# Reading side-chain substitutions in a minibinder against a Burkholderia tail fiber assembly protein

The target is a tail fiber assembly protein from Burkholderia, or possibly one domain of it: MFFDVTNWYWIVGGDESRVWSSRRARFVDVTDAEYLEWIEAGGASTKIDTIDSLGDTLYAQYPAGAPQTASVVRASRNSALAACDWIAIRQADAGTLSDAQWAAWRAYRQALRDIPQQASFPSEVVWPSPPAL

The starting binder is a helical miniprotein of 76 residues: MSEALKEAKREVREVVEELFEEAKGELTEKRIKKVKTEIRLAAGQIKMELGLTPKEFEELEKEGIEYFEELVEERR

The site on the target combines aromatic side chains (Phe3 and Trp8 in loops, Trp10 in a strand, Trp38 in a helix) with strand residues Thr46 and Ile48 and a loop of small residues, Gly42, Gly43 and Ala44. The starting binder meets it with Thr37, Leu41, Gln45, Lys47 and Met48 from helix 2, and Phe57 from helix 3.

All structures and changes in binding described here are computed, not measured. Each design makes a substitution in the incumbent, the best design so far, and is compared with it.

## Met48Thr

With Met48Thr, would the binder hold the target more firmly?

Result: No, it is predicted to hold far less firmly.

On binder helix 2, Met48 lies against target Trp8, Trp38, Gly42 and Gly43. With threonine there, no reliable bound arrangement emerges. A short side chain that branches next to the backbone probably cannot reach across this surface as flexible methionine does. Met48 stays.

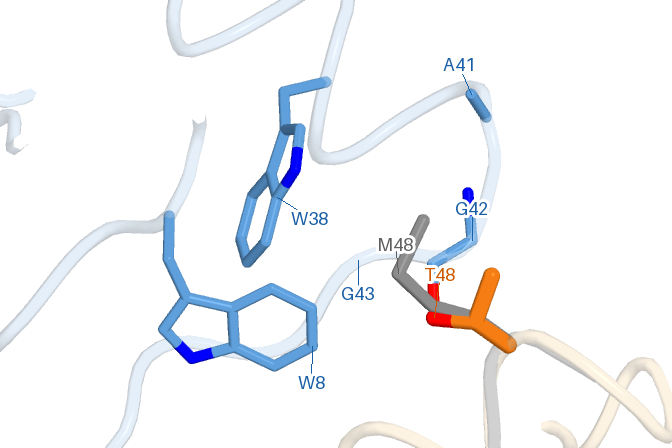
Met48Thr is overlaid on the earlier pose, with the old side chain gray, the new one orange, and target residues including Trp8, Trp38 and Gly42 blue. These views use one predicted model apiece and draw its polar contacts as dashes; some don't hold up in repeat predictions, and the text doesn't count them.

## Glu11Arg

Is Glu11Arg likely to harm binding?

Result: No, it is predicted to be about neutral.

Neither glutamate nor arginine at this helix 1 position keeps a steady contact with the target, which may be why reversing the charge matters so little. The substitution is not kept.

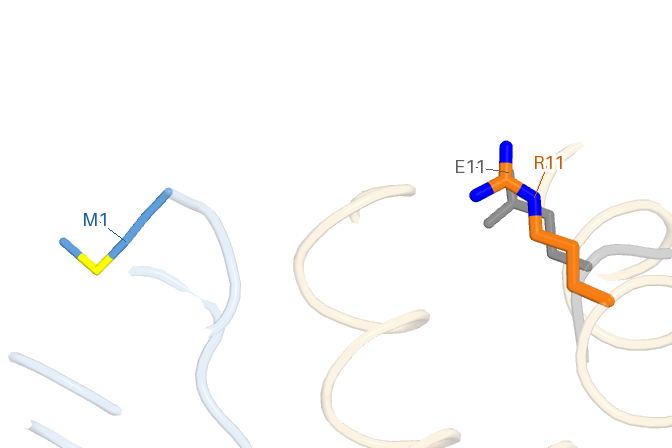
Glu11Arg is shown with target Met1.

## Gly44Tyr

Does Gly44Tyr improve recognition of the target?

Result: No, predicted recognition worsens sharply.

Binder Gly44, in helix 2, only grazes target Trp8, and the tyrosine variant cannot be placed on the target with confidence. A glycine with little contact can look like a gap to fill, but its lack of a side chain may be what lets the helix approach closely. Gly44 stays.

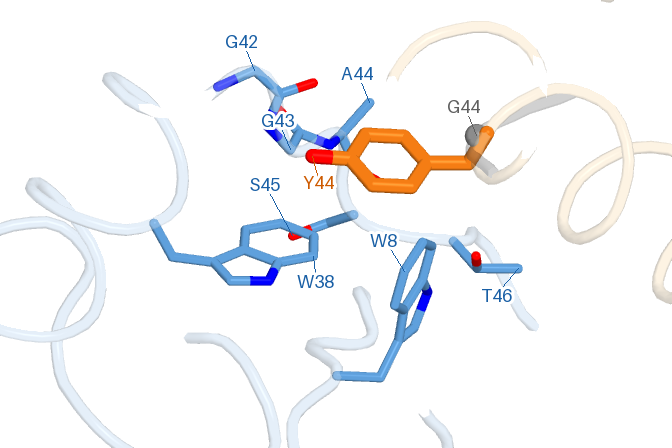
Gly44Tyr is overlaid on the earlier pose near target Trp8, Trp38 and Gly42 through Thr46.

## Gly44Trp

Would the Gly44Trp variant outcompete the incumbent for the target?

Result: No, it is expected to lose by a wide margin.

Glycine's light touch on target Trp8 again gives way to an uncertain pose. Tryptophan can stack against other aromatic rings, but it needs room, and there seems to be none here. The incumbent stands.

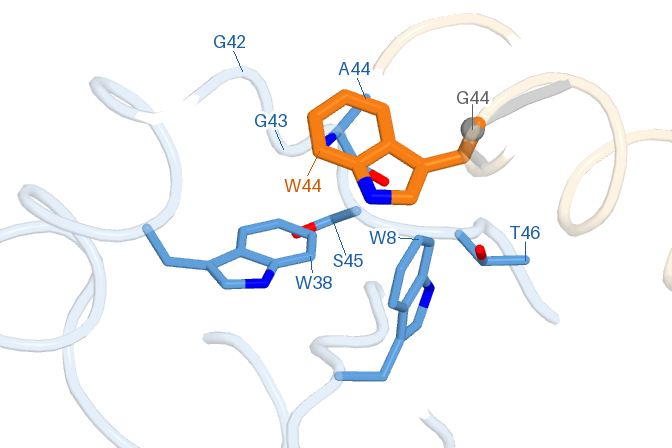
Gly44Trp is overlaid on the earlier pose near target Trp8, Trp38 and Gly42 through Thr46.

## Lys33Gly

Is Lys33Gly bad news for binding?

Result: Yes, predicted binding suffers badly.

Binder Lys33, in helix 2, just brushes target Asp49, and the glycine variant has no dependable pose. Opposite charges attract even without close packing, and glycine tends to loosen a helix, so either lost attraction or lost rigidity could be responsible. Lys33 stays.

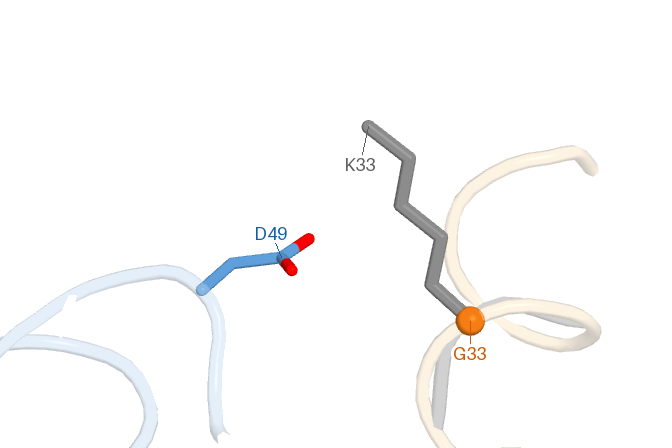
Lys33Gly is overlaid on the earlier pose beside target Asp49.

## Met48Tyr

Would Met48Tyr give the binder a firmer grip?

Result: No, the modelled grip is far weaker.

Where methionine fits against target Trp8, Trp38, Gly42 and Gly43, tyrosine yields no convincing complex. Since both small threonine and large tyrosine fare poorly, shape may matter more than size: a rigid ring cannot bend along the surface as an unbranched chain can. The incumbent is unchanged.

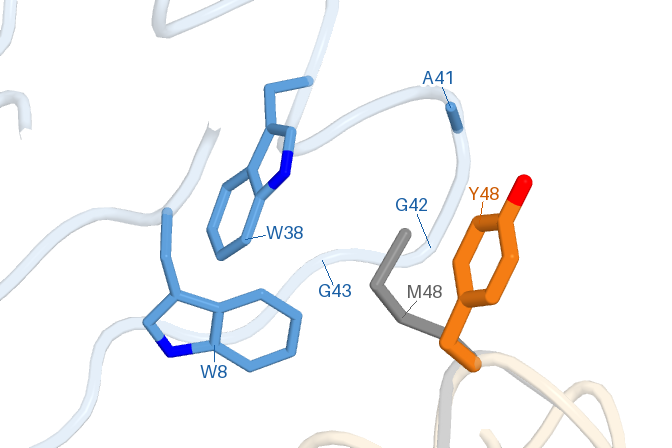
Met48Tyr is overlaid on the earlier pose among target Trp8, Trp38 and Ala41 through Gly43.

## Lys47Asp

Is Lys47Asp likely to be harmful to binding?

Result: Yes, it is predicted to be very harmful.

From helix 2, binder Lys47 makes a hydrogen bond to the backbone of target Gly42 and rests against target Ala44. The aspartate variant finds no clear placement. Aspartate is short and negative, so it probably can neither reach the loop nor donate a hydrogen bond to a backbone carbonyl. Lys47 stays.

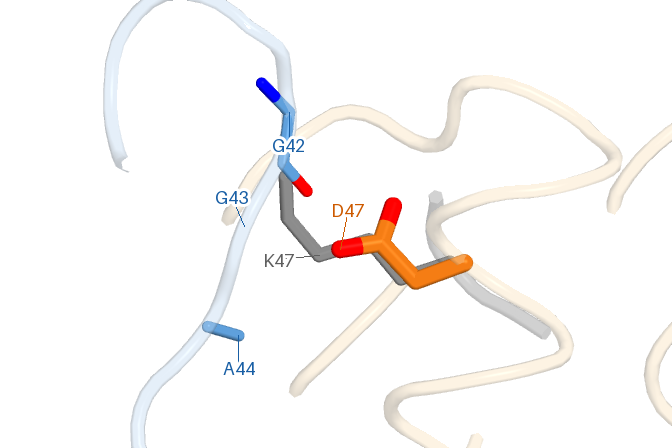
Lys47Asp is overlaid on the earlier pose beside target Gly42, Gly43 and Ala44.

## Gly44Ile

Does Gly44Ile confer better recognition of the target?

Result: No, computed recognition is much worse.

Isoleucine replaces the glycine that skims target Trp8, and the binder's position becomes uncertain. An aliphatic side chain thus fares as poorly as the two aromatic ones, suggesting that bulk itself is the problem. Glycine is retained.

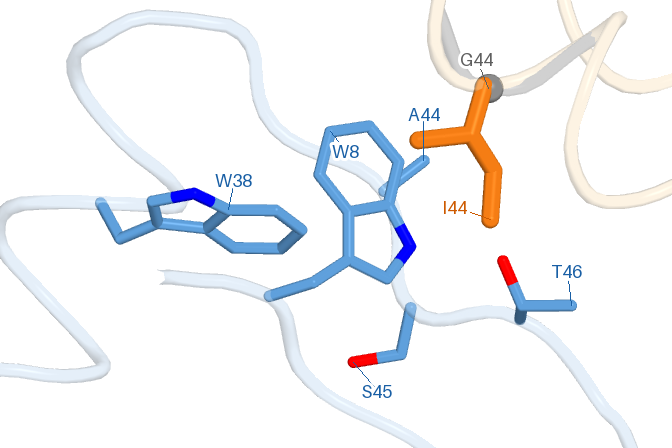
Gly44Ile is overlaid on the earlier pose near target Trp8, Trp38 and Ala44 through Thr46.

## Lys47Gln

Would the Lys47Gln variant beat the incumbent to the target?

Result: No, it is predicted to lose heavily.

Glutamine can donate hydrogen bonds, yet it gives no trustworthy pose to replace the one in which lysine meets target Gly42 and Ala44. Avoiding aspartate's negative charge is apparently not enough. The position may need lysine's length, its positive charge or both, and Lys47 remains.

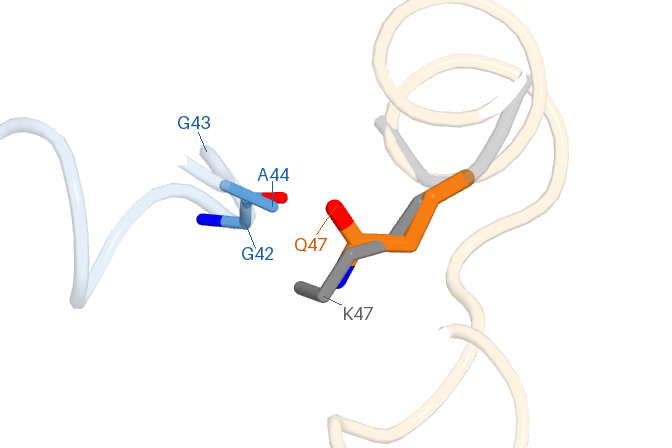
Lys47Gln is overlaid on the earlier pose beside target Gly42, Gly43 and Ala44.

## Phe57Tyr

Does Phe57Tyr spell trouble for binding?

Result: Yes, predicted binding falls steeply.

Binder Phe57 reaches from helix 3 to target Ala44. Tyrosine adds only a hydroxyl, but the complex is no longer modelled with confidence. That group may crowd its neighbours or be buried without a hydrogen-bond partner. Phe57 stays.

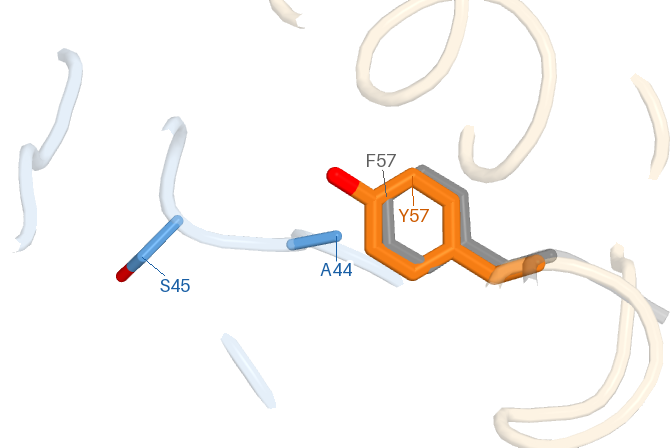
Phe57Tyr is shown with target Ala44 and Ser45.

## Ile46Leu

With Ile46Leu, would the binder hold on more firmly?

Result: Yes, it is predicted to hold more firmly.

Neither residue at this helix 2 position touches the target consistently, so the contacts do not explain the gain. Leucine generally suits a helix better than isoleucine and might steady the binder's own fold. Ile46Leu is carried forward in the new incumbent.

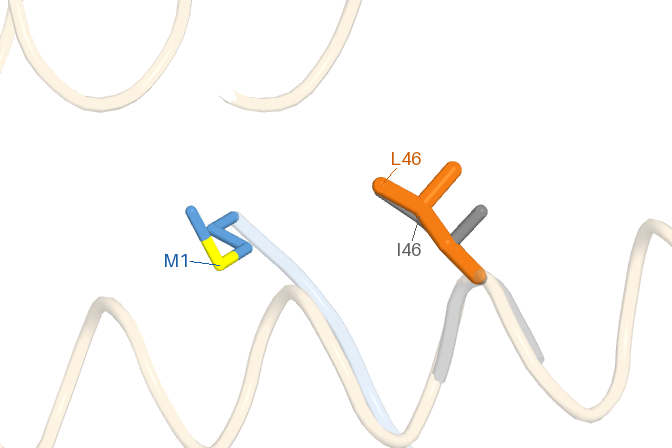
Ile46Leu is shown with target Met1.

## Met48Lys

Is Met48Lys likely to harm binding?

Result: No, it is predicted to be beneficial.

In the incumbent, binder Met48 contacts target Trp8, Gly42 and Gly43, whereas lysine in this model keeps steady contact only with Gly42. Added packing therefore does not account for the result. Unlike threonine and tyrosine, lysine shares methionine's long, unbranched shape, and its charged tip may suit the polar backbone of the glycine loop. The incumbent becomes Ile46Leu+Met48Lys.

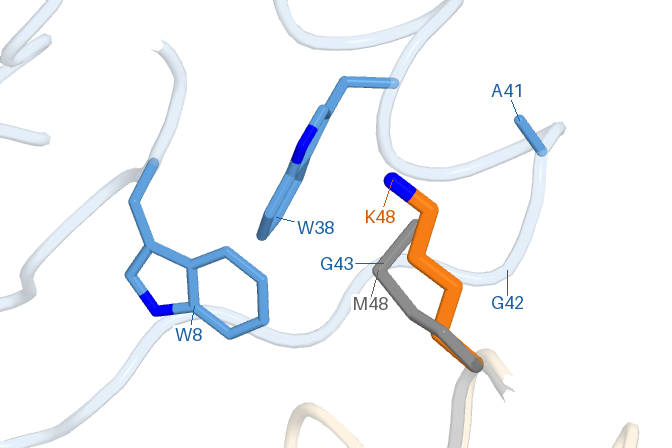
Met48Lys is shown among target Trp8, Trp38 and Ala41 through Gly43.

## Glu38Leu

Does Glu38Leu improve recognition of the target?

Result: Yes, predicted recognition improves.

Binder Glu38, in helix 2, has no lasting target contact, while leucine settles against target Phe3. A nonpolar side chain is plausibly a better neighbour for that ring than a carboxylate.

The interface also shifts. Binder Ala42 now touches target Phe3, binder Glu18 meets target Met1, and binder Gln45 gains a hydrogen bond to the backbone of target Asp4. Binder Arg40, Leu41 and Gln45 lose contact with target Lys47, Thr46 and Phe2, respectively. The incumbent becomes Glu38Leu+Ile46Leu+Met48Lys.

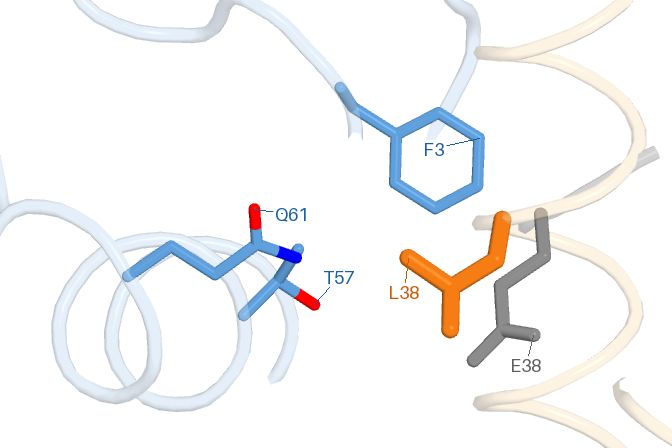
Glu38Leu is shown with target Phe3, Thr57 and Gln61.

## Leu41Tyr

Would the Leu41Tyr variant outcompete the incumbent?

Result: No, it is expected to fall far behind.

Binder Leu41, in helix 2, nestles among target Phe3, Val5, Trp8 and Trp10. Tyrosine keeps these partners and adds hydrogen bonds to the backbone of target Asp4 and Val5. However, binder Leu38 loses target Phe3, and binder Glu18 loses target Met1. The larger ring may displace the start of the target chain, so that local gains cost more elsewhere. Leu41 stays.

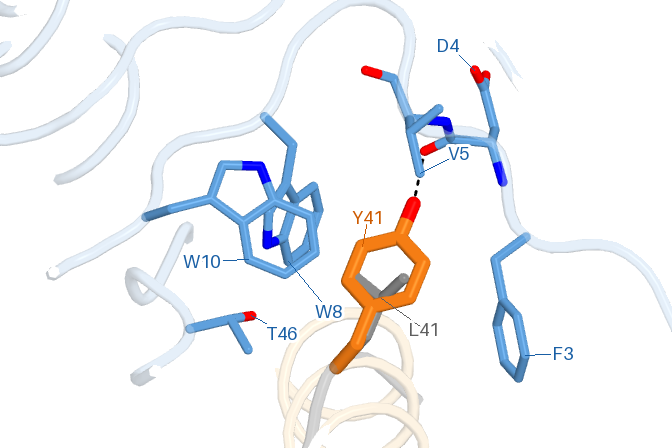
Leu41Tyr is shown with target Phe3, Asp4, Val5, Trp8, Trp10 and Thr46.

## Leu41Ala

Is Leu41Ala bad news for binding?

Result: No, the prediction is roughly neutral.

Alanine keeps target Phe3 and picks up Thr46, but gives up Val5, Trp8 and Trp10. Binder Glu18, Ala42 and Lys48 also lose target Met1, Phe3 and Trp8, respectively. Meanwhile Val15, Glu18 and Leu19 of the binder gather around target Phe2, which may compensate. The site seems to adjust to a smaller residue more readily than to a larger one. With no clear gain, Leu41 remains.

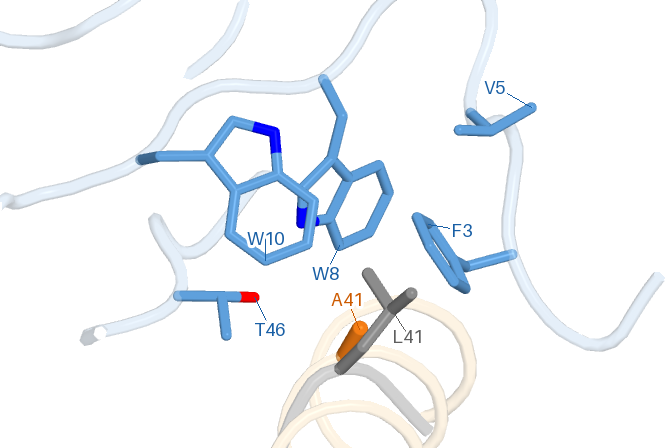
Leu41Ala is shown with target Phe3, Val5, Trp8, Trp10 and Thr46.

## Arg75Tyr

Would Arg75Tyr tighten the binder's hold on the target?

Result: No, the predicted hold is about as firm as before.

Position 75 lies in helix 3, near the binder's end, where neither arginine nor tyrosine engages the target steadily. That probably explains the lack of effect, and the substitution is not kept.

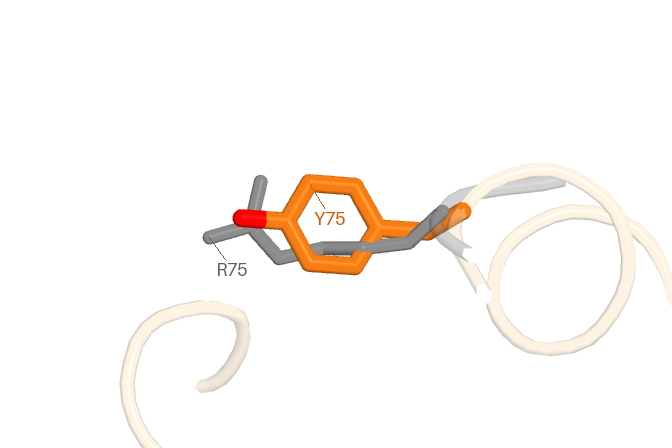
Arg75Tyr is shown with no target residue close enough to draw.

## The best design and what the target wants

The best design is Glu38Leu+Ile46Leu+Met48Lys, predicted to bind far better than the start: MSEALKEAKREVREVVEELFEEAKGELTEKRIKKVKTLIRLAAGQLKKELGLTPKEFEELEKEGIEYFEELVEERR

Its interface is modelled with confidence. In this model, binder Lys33 forms a salt bridge with target Asp49, and binder Lys48 lies against target Trp8, Trp38, Gly42 and Gly43, although its contacts vary between models.

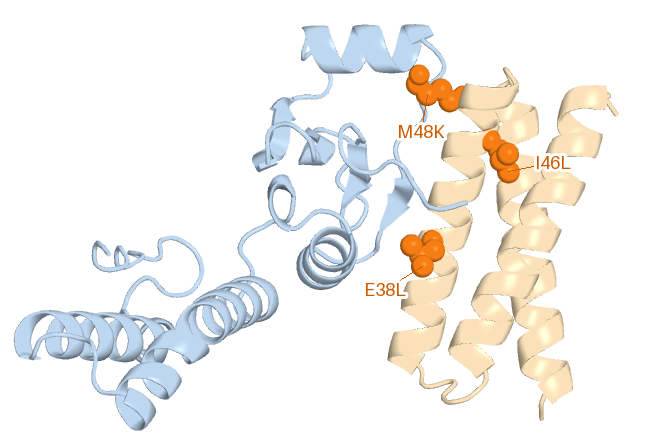
The whole final complex is shown with the target pale blue, the binder pale orange and the side chains that differ from the start as orange spheres.

The predictions favor a binder that lays helix 2 close against the target's aromatic patch. Nonpolar Leu38, Leu41 and Ala42 surround target Phe3, with alanine also tolerated at 41. Binder Thr37 touches target Ile48, and binder Gln45 bonds to the backbone of target Asp4, though neither is varied here. At the target's glycine loop, the predictions favor long, flexible lysines at binder positions 47 and 48, with phenylalanine at 57. They also favor lysine at 33, opposite target Asp49, and leucine at 46, despite its lack of steady contact.

The binder changes they disfavor are bulk in place of Gly44, tyrosine at 41, 48 or 57, threonine at 48, aspartate or glutamine at 47, and glycine at 33.